User: The target is an endonuclease from the Parcubacteria group.

Target sequence: MSKIKVEQEPRETNLKGRMAESLVFDLLKESGNSVYKIGYETILHGGSNLSGAFEKHARVAEKMRAIPDFFVIDKTNLPHLVEVKFRWSPKGHAEDLQKLSIIRKYWEEANIIFVNCVEKPYFRFSHPPFIKPNKEIILLPLTVFKPFNISDPLIRKFETLVEKYFTPTLTAGTRQKISKKPA

Starting minibinder: DEDDDDELDEEEFVEAIERLLDMMQRVFKEARKRIKKKKDKNDDDDKKEFKRYMKSILRILERIRKLLRQFLD

Computed backbone of the complex, before any changes:
């Protein structure tokens, strides 16, 4: 049974991406990690014209844009680079492969936290090499990554926040034609 | 004189940024390599060593911010 494909406006996706970054930042901090914002938005701070300044230097611009969102220090003092990505789909897909390859190219030890608002767990974790031999993206519940020390109550609290603030625009769209079992 | 050499052209600016990014990558990789060898220990010496790596990364980021501010202004 096929569902109608959900199309989202780019502006809504960008907003939810920023919301997802804020949620992950707080989630990691409340789990006892030290979290520092290091992404290009933090570095540029209002510098919207980076691509114009680096037009002849695409490699350096790509490297800067690929800087992970967070530098994270877990309770055992092990450092991590973390990129947060919001996804309308709960599964990894081919369109992510290009984005993942860029991170692998420049920041090969970075981990990725995928956030979705469609299917629990809403917070999923991907570690290098991100892609399994069968071409699927590695996606694990975030709580499986023990160094971040995220408790079940805490993840449930943040999943409630996803449900509250990422409200069901996508869910409503995917429920447009739902097969019903007649009694 | 020093005043005459304050301006960076585009090529010098881009090279400075790339060197700082490469340096940050090297500091992060070295920090992970050394701390993974000690992850069974969680003492004050390990915390001090780690803080040095973090301070280096933060200083590199601040240098990048200053360069971007100068060039984009």
């Amino acid at each position: 049974m096929s569902k109608i494909k959900v199309e989202q406006e780019p502006r809504e996706t960008n907003l939810k991406g920023r919301m997802a970054e804020s949620l992950v930042f707080d989630l990691l901090k409340e789990s006892g990690n030290s979290v520092y914002k290091i992404g290009y938005e933090t570095i540029l701070h209002g510098g919207s014209n980076l691509s114009g300044a680096f037009e002849k230097h695409a490699r350096v611009a790509e490297k800067m844009r690929a800087i992970p969102d967070f530098f994270v220090i877990d309770k055992t003092n092990l450092p991590h680079l973390v990129e947060v990505k919001f996804r309308w789909s709960p599964k990894g897909h081919a369109e992510d492969l290009q984005k993942l390859s860029i991170i692998r190219k420049y920041w090969e030890e970075a981990n990725i936290i995928f956030v979705n608002c469609v299917e629990k767990p809403y917070f999923r974790f991907s570690h290098p090499p991100f892609i399994k031999p069968n071409k699927e993206i590695i996606l694990l519940p975030l709580t499986v990554f023990k160094p971040f020390n995220i408790s079940d109550p805490l993840i449930r609290k943040f999943e409630t926040l996803v449900e509250k603030y990422f409200t069901p625009t996508l869910t409503a769209g995917t429920r447009q034609k739902i097969s019903k079992k007649p009694a | 004189d020093e005043d005459d050499d304050d301006e960076l052209d585009e090529e010098e600016f881009v090279e400075a940024i790339e060197r700082l990014l490469d340096m940050m990558q090297r500091v992060f990789k070295e920090a992970r390599k050394r701390i993974k060898k000690k992850k069974d220990k969680n003492d004050d010496d390990d915390k001090k060593e780690f803080k040095r790596y973090m301070k280096s990364i933060l200083r590199i980021l601040e240098r990048i911010r200053k360069l971007l501010r100068q060039f984009l202004d």

Expert: All structures and binding effects discussed here are computed predictions, not measurements.

User: What do Phe28→Glu and Leu61→Met do to the binder?

Expert: The predicted effect is strongly negative. Binder Phe28 originally nestles among target Phe71, Pro79, His80, Leu81 and Glu109, while Leu61 meets target Ile38 and Ile43. The variant cannot be placed reliably. A carboxylate probably suits neither the greasy patch nor nearby Glu109, though the methionine may contribute.

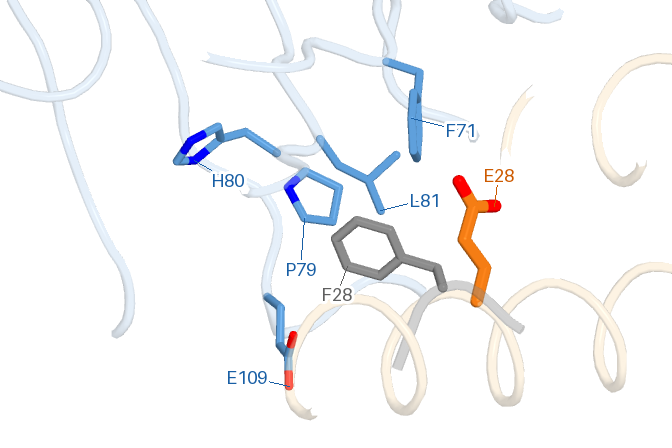
Phe28→Glu overlaid on the earlier pose, with the old side chain gray, the new one orange, and target Phe71, Pro79, His80, Leu81 and Glu109 blue. Dashes in these pictures mark polar contacts in a single prediction; the description keeps to bonds found in a majority of the models.

User: What about Leu21→Arg with Met24→Leu?

Expert: This design scores below the starting one. Binder Leu21 lies against target Lys63, Met64, Ile67 and Trp107, and Met24 shares that tryptophan. No dependable binding arrangement emerges afterward, perhaps because arginine brings positive charge into a largely nonpolar site beside a lysine.

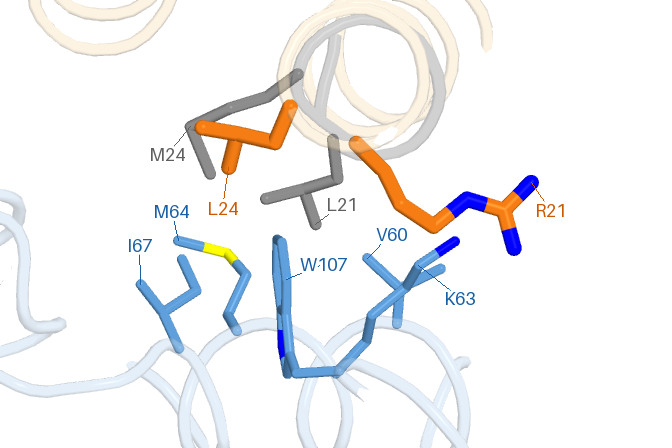
Leu21→Arg and Met24→Leu overlaid on the earlier pose, near target Lys63, Met64, Ile67 and Trp107.

User: And Phe13→Ile with Phe28→Leu?

Expert: It is predicted to bind worse than the start. The binder gives up one ring against target Phe54 and another in the patch around target Pro79, and its placement becomes uncertain. Both replacements are hydrophobic, which suggests that size or shape matters at one or both positions.

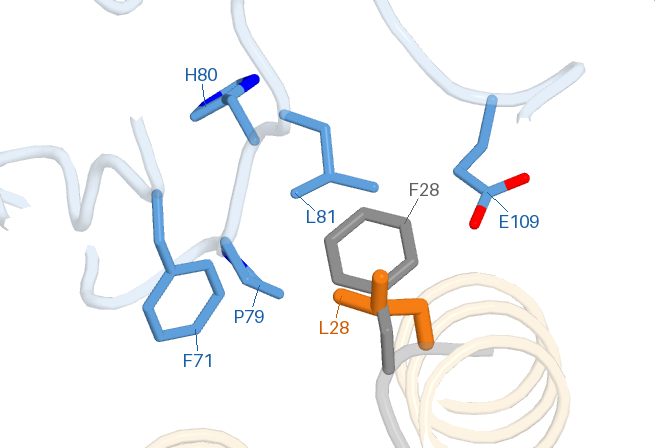
Phe28→Leu beside target Phe71, Pro79, His80 and Leu81.

User: How do Glu18→Asp and Leu68→Val fare?

Expert: The design scores above the start and becomes the running best. Binder Glu18 forms a salt bridge with target Arg59; the shorter Asp18 bridges both Arg59 and Lys63. Binder Val68 keeps target Ile43 but releases Leu44. The extra charge pairing may outweigh the lost packing, although neither substitution is tested alone.

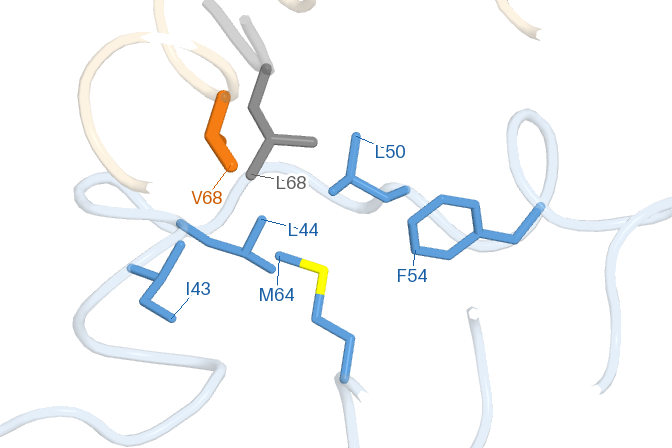
Leu68→Val near target Ile43, Leu44 and Leu50.

User: What happens with Val27→Thr and Asp46→Ala?

Expert: The predicted effect is about neutral, so neither is kept. These binder positions make no consistent contact with the target before or after, which fits the outcome.

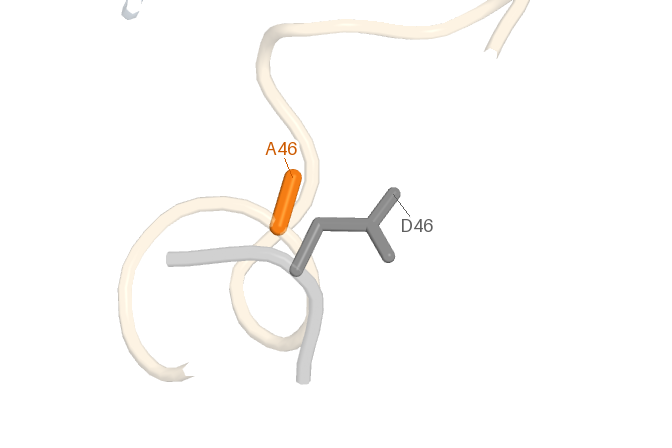
Asp46→Ala, with the old binder overlaid on the new pose and no target residue close enough to draw.

User: What about Leu21→Val and Phe50→Trp?

Expert: The pair is inferior to the running best by the score. Binder Val21 retains target Lys63 and Ile67 but no longer reaches Met64 or Trp107, and binder Gln25 loses its hydrogen bond to Lys63. Trp50 rests on target Asn77 and Pro79, where phenylalanine only grazes Asn77. Valine may simply be too short.

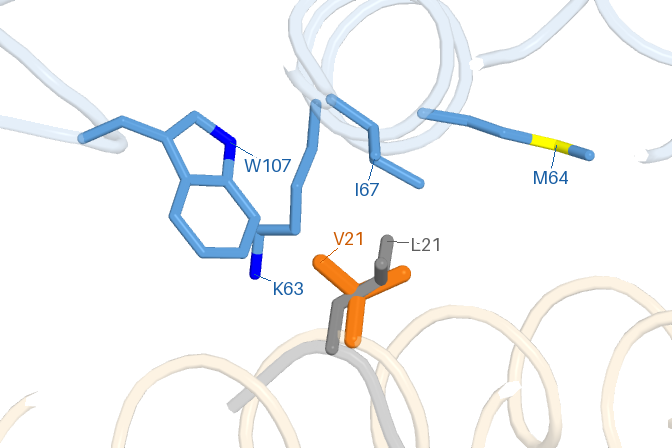
Leu21→Val among target Lys63, Met64, Ile67 and Trp107.

User: And Leu21→Tyr with Arg69→Asp?

Expert: This is also predicted to bind worse. Binder Tyr21 keeps leucine's partners and adds hydrogen bonds to target Trp107 and the Lys63 backbone, but binder Gln25 loses its bond to Lys63, and Phe13 leaves target Leu50. The bulky ring may disturb the surrounding fit. Binder position 69 has no lasting contact either way, though its charge reversal could matter.

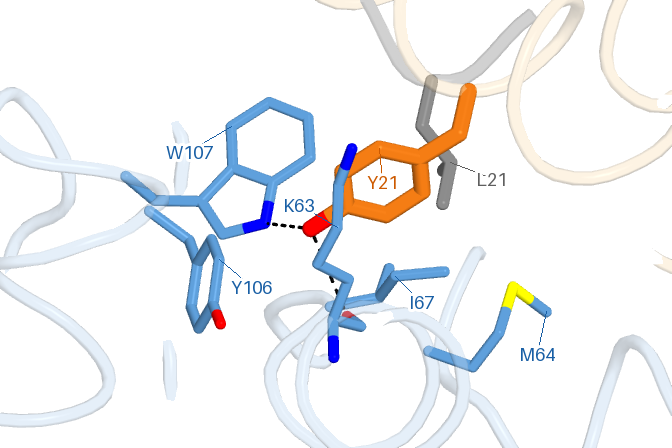
Leu21→Tyr with target Lys63, Met64, Ile67 and Trp107.

User: What do Glu10→Trp and Arg32→Trp do?

Expert: The design scores far below the running best. Binder Glu10 touches target Ala53, while Arg32 lies along target Leu78 and Pro79, hydrogen-bonds to the Pro79 backbone and pairs with Glu109. The variant has no trustworthy docked position. Tryptophan cannot replace that salt bridge, a plausible cost, but added bulk at either site could also hurt.

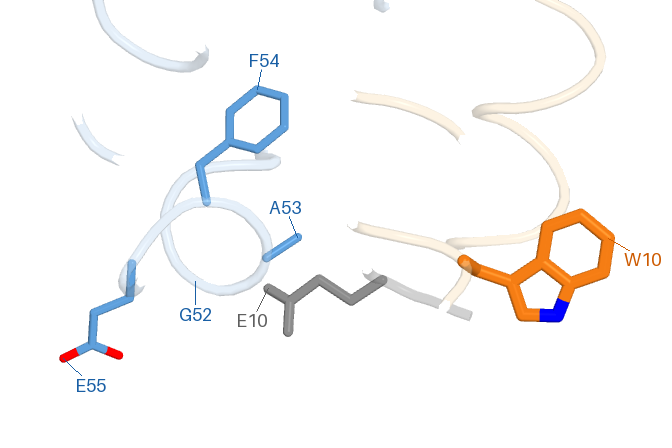
Glu10→Trp overlaid on the earlier pose, beside target Gly52, Ala53, Phe54 and Glu55.

User: How about Lys29→Glu with Leu72→Phe?

Expert: The predicted effect is negative. Binder Lys29 forms a salt bridge with target Glu108, whereas Glu29 finds no stable partner and is probably repelled. Binder Phe72 keeps target Leu50 and exchanges Ser48 for Asn49 and Ala53; any benefit there appears insufficient.

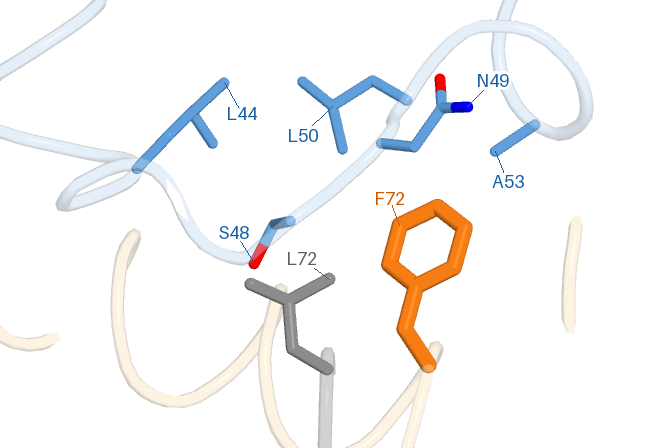
Leu72→Phe near target Ser48, Asn49, Leu50 and Ala53.

User: What comes of Phe50→Ile and Val68→Ala?

Expert: This design is predicted to bind far better and becomes the running best. Binder Phe50 only skims target Asn77, but Ile50 settles against Ile73, Asn77 and Pro79. Binder Ala68 gives up target Ile43 and just brushes Leu44 and Leu50. Elsewhere, binder Met24 gains target Ile38 while some other contacts lapse. A better fit of the branched isoleucine is plausible, though the pairing prevents assigning credit.

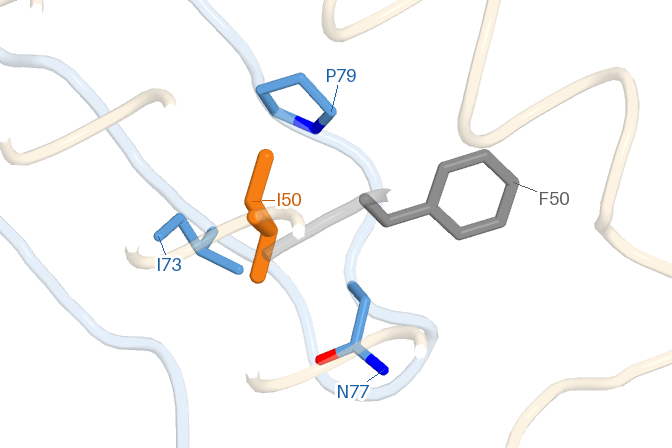
Phe50→Ile beside target Ile73, Asn77 and Pro79.

User: And Ile17→Phe with Gln25→Phe?

Expert: It scores below the running best. Binder position 17 trades target Val60 for Ile43, Phe54 and Met64. Binder Phe25 keeps target Trp107 and adds Leu81 and Glu108, but cannot make glutamine's hydrogen bond to the Tyr106 backbone. Extra hydrophobic contact may not repay the loss of that bond.

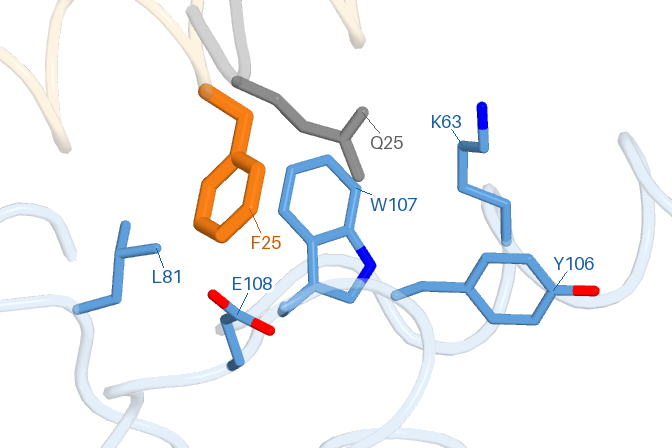
Gln25→Phe near target Leu81, Tyr106, Trp107 and Glu108.

User: What about Arg32→Val and Met54→Phe?

Expert: The predicted effect is strongly negative. Binder Val32 scarcely reaches target Pro79, losing arginine's backbone hydrogen bond, its Leu78 packing and its Glu109 salt bridge. Binder Phe54 adds target Ile73 to methionine's Tyr36 and Phe71. Losing arginine's network is a likely cause, though the new ring may share responsibility.

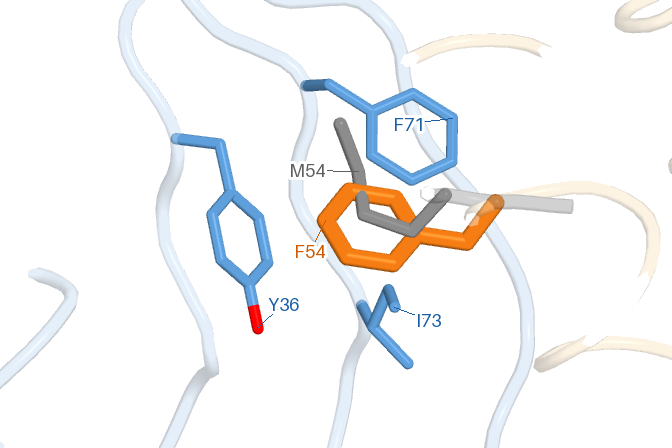
Met54→Phe beside target Tyr36, Phe71 and Ile73.

User: How do Met54→Lys and Ala68→Val fare?

Expert: They are superior by the score, giving a new running best. Binder Lys54 keeps target Tyr36 and Phe71 and adds Ile73, presumably packing with its hydrocarbon stem while its charged tip stays solvated. The restored Val68 sits more fully against target Leu50. Binder Ile57 and Leu58 also gain target Phe71 and Tyr36, respectively, and Arg65 hydrogen-bonds to the target's Thr42 backbone, suggesting that this helix seats better.

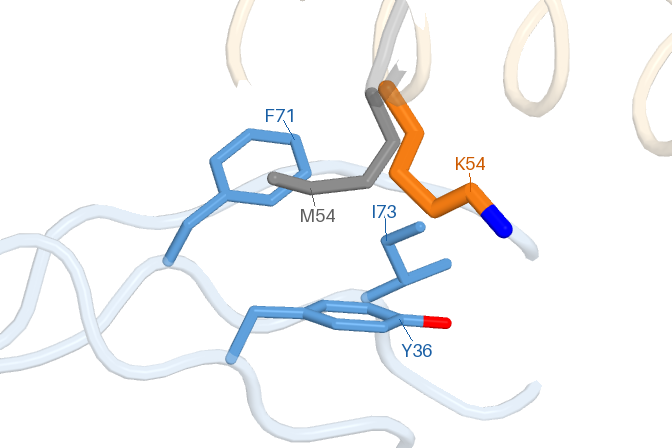
Met54→Lys with target Tyr36, Phe71 and Ile73.

User: What happens with Phe28→Val and Lys54→Leu?

Expert: The design is predicted to bind worse. Of the phenylalanine's broad target patch, binder Val28 retains only Leu81. Leu54 loses target Ile73, and binder Leu58 leaves target Tyr36. Both replacements seem to lack the necessary reach.

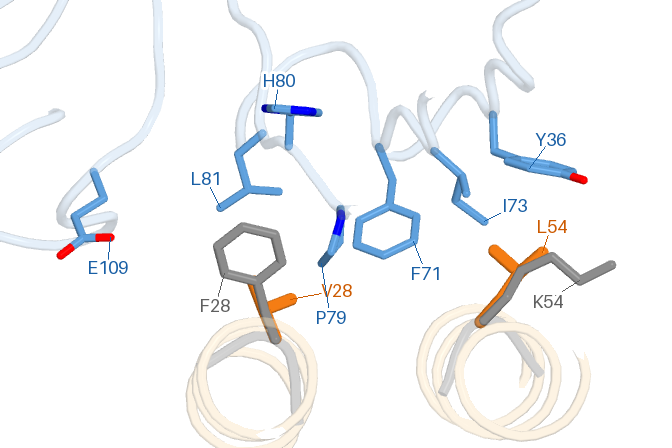
Phe28→Val and Lys54→Leu near target Tyr36, Phe71, Ile73, Pro79 and Leu81.

User: And Lys29→Gln with Lys54→Phe?

Expert: This scores far below the running best. Neutral Gln29 loses the salt bridge to target Glu108, binder Phe54 keeps target Tyr36 and Phe71 without Ile73, and binder Arg65 detaches from target Thr42 and Ile43. Lost charge pairing and poorer helix seating may both contribute.

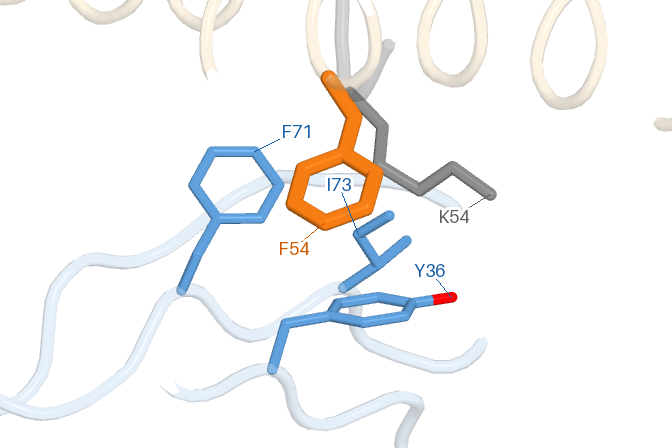
Lys54→Phe beside target Tyr36, Phe71 and Ile73.

User: What about Lys33→Arg and Asp46→Ala?

Expert: The predicted effect is positive, and both join the running best. Binder position 33 has no persistent target contact with either side chain, and Ala46 only grazes target Asn77, which Asp46 rests against. The contacts do not explain the gain, and Asp46→Ala also appears in the earlier neutral pair.

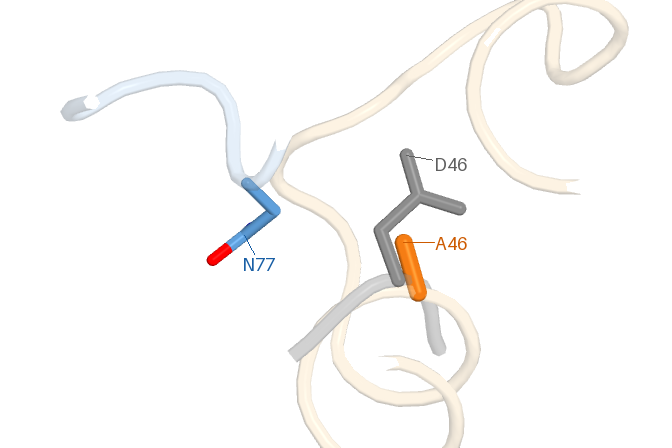
Asp46→Ala near target Asn77.

User: What do Ile50→Arg and Arg69→Asp do?

Expert: The design is far inferior by the score. Binder Arg50 abandons isoleucine's packing against target Ile73 and Pro79 and hardly meets Asn77, while binder Arg32 loses target Leu78. A long, charged side chain probably fits this patch poorly. Binder position 69 again lacks a regular partner, though an electrostatic cost remains possible.

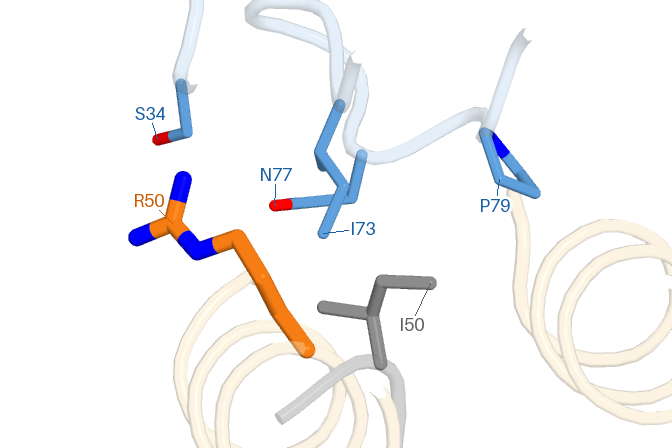
Ile50→Arg with target Ser34, Ile73, Asn77 and Pro79.

User: Which design is best overall?

Expert: The one carrying Glu18→Asp, Lys33→Arg, Asp46→Ala, Phe50→Ile, Met54→Lys and Leu68→Val. It is predicted to bind far better than the start, with a confidently modelled interface.

Final sequence: DEDDDDELDEEEFVEAIDRLLDMMQRVFKEARRRIKKKKDKNDDDAKKEIKRYKKSILRILERIRKLVRQFLD

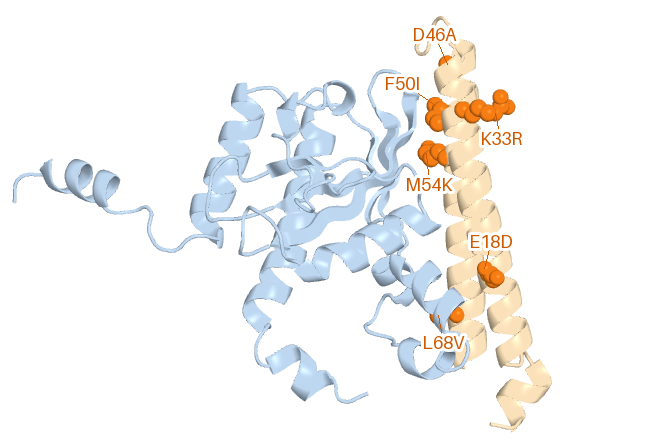
The final complex, with the target pale blue, the binder pale orange and side chains that differ from the start as orange spheres.

User: What does this target want from a binder?

Expert: The predictions favor closely fitted hydrophobic side chains flanked by complementary charges, although paired substitutions make each preference an inference. On the binder's second helix, that means an aromatic Phe28 against target Phe71, Pro79 and Leu81, and a medium-sized Leu21 against target Met64 and Ile67. Around them, Asp18 pairs with target Arg59 and Lys63, Gln25 bonds to the target's Tyr106 backbone, and Lys29 and Arg32 meet target Glu108 and Glu109.

On the third helix, they favor a branched Ile50 against target Ile73 and Pro79, a long, flexible Lys54 across target Tyr36, Phe71 and Ile73, and a compact nonpolar residue at binder position 68.

They disfavor charge at binder positions 21, 28 and 50, shrinking Leu21 or Phe28, and removing the positive charge at 29 or 32. Extra bulk is no shortcut: designs with new aromatic rings at 17, 21, 25 or 54 score below the running best even where they add contacts.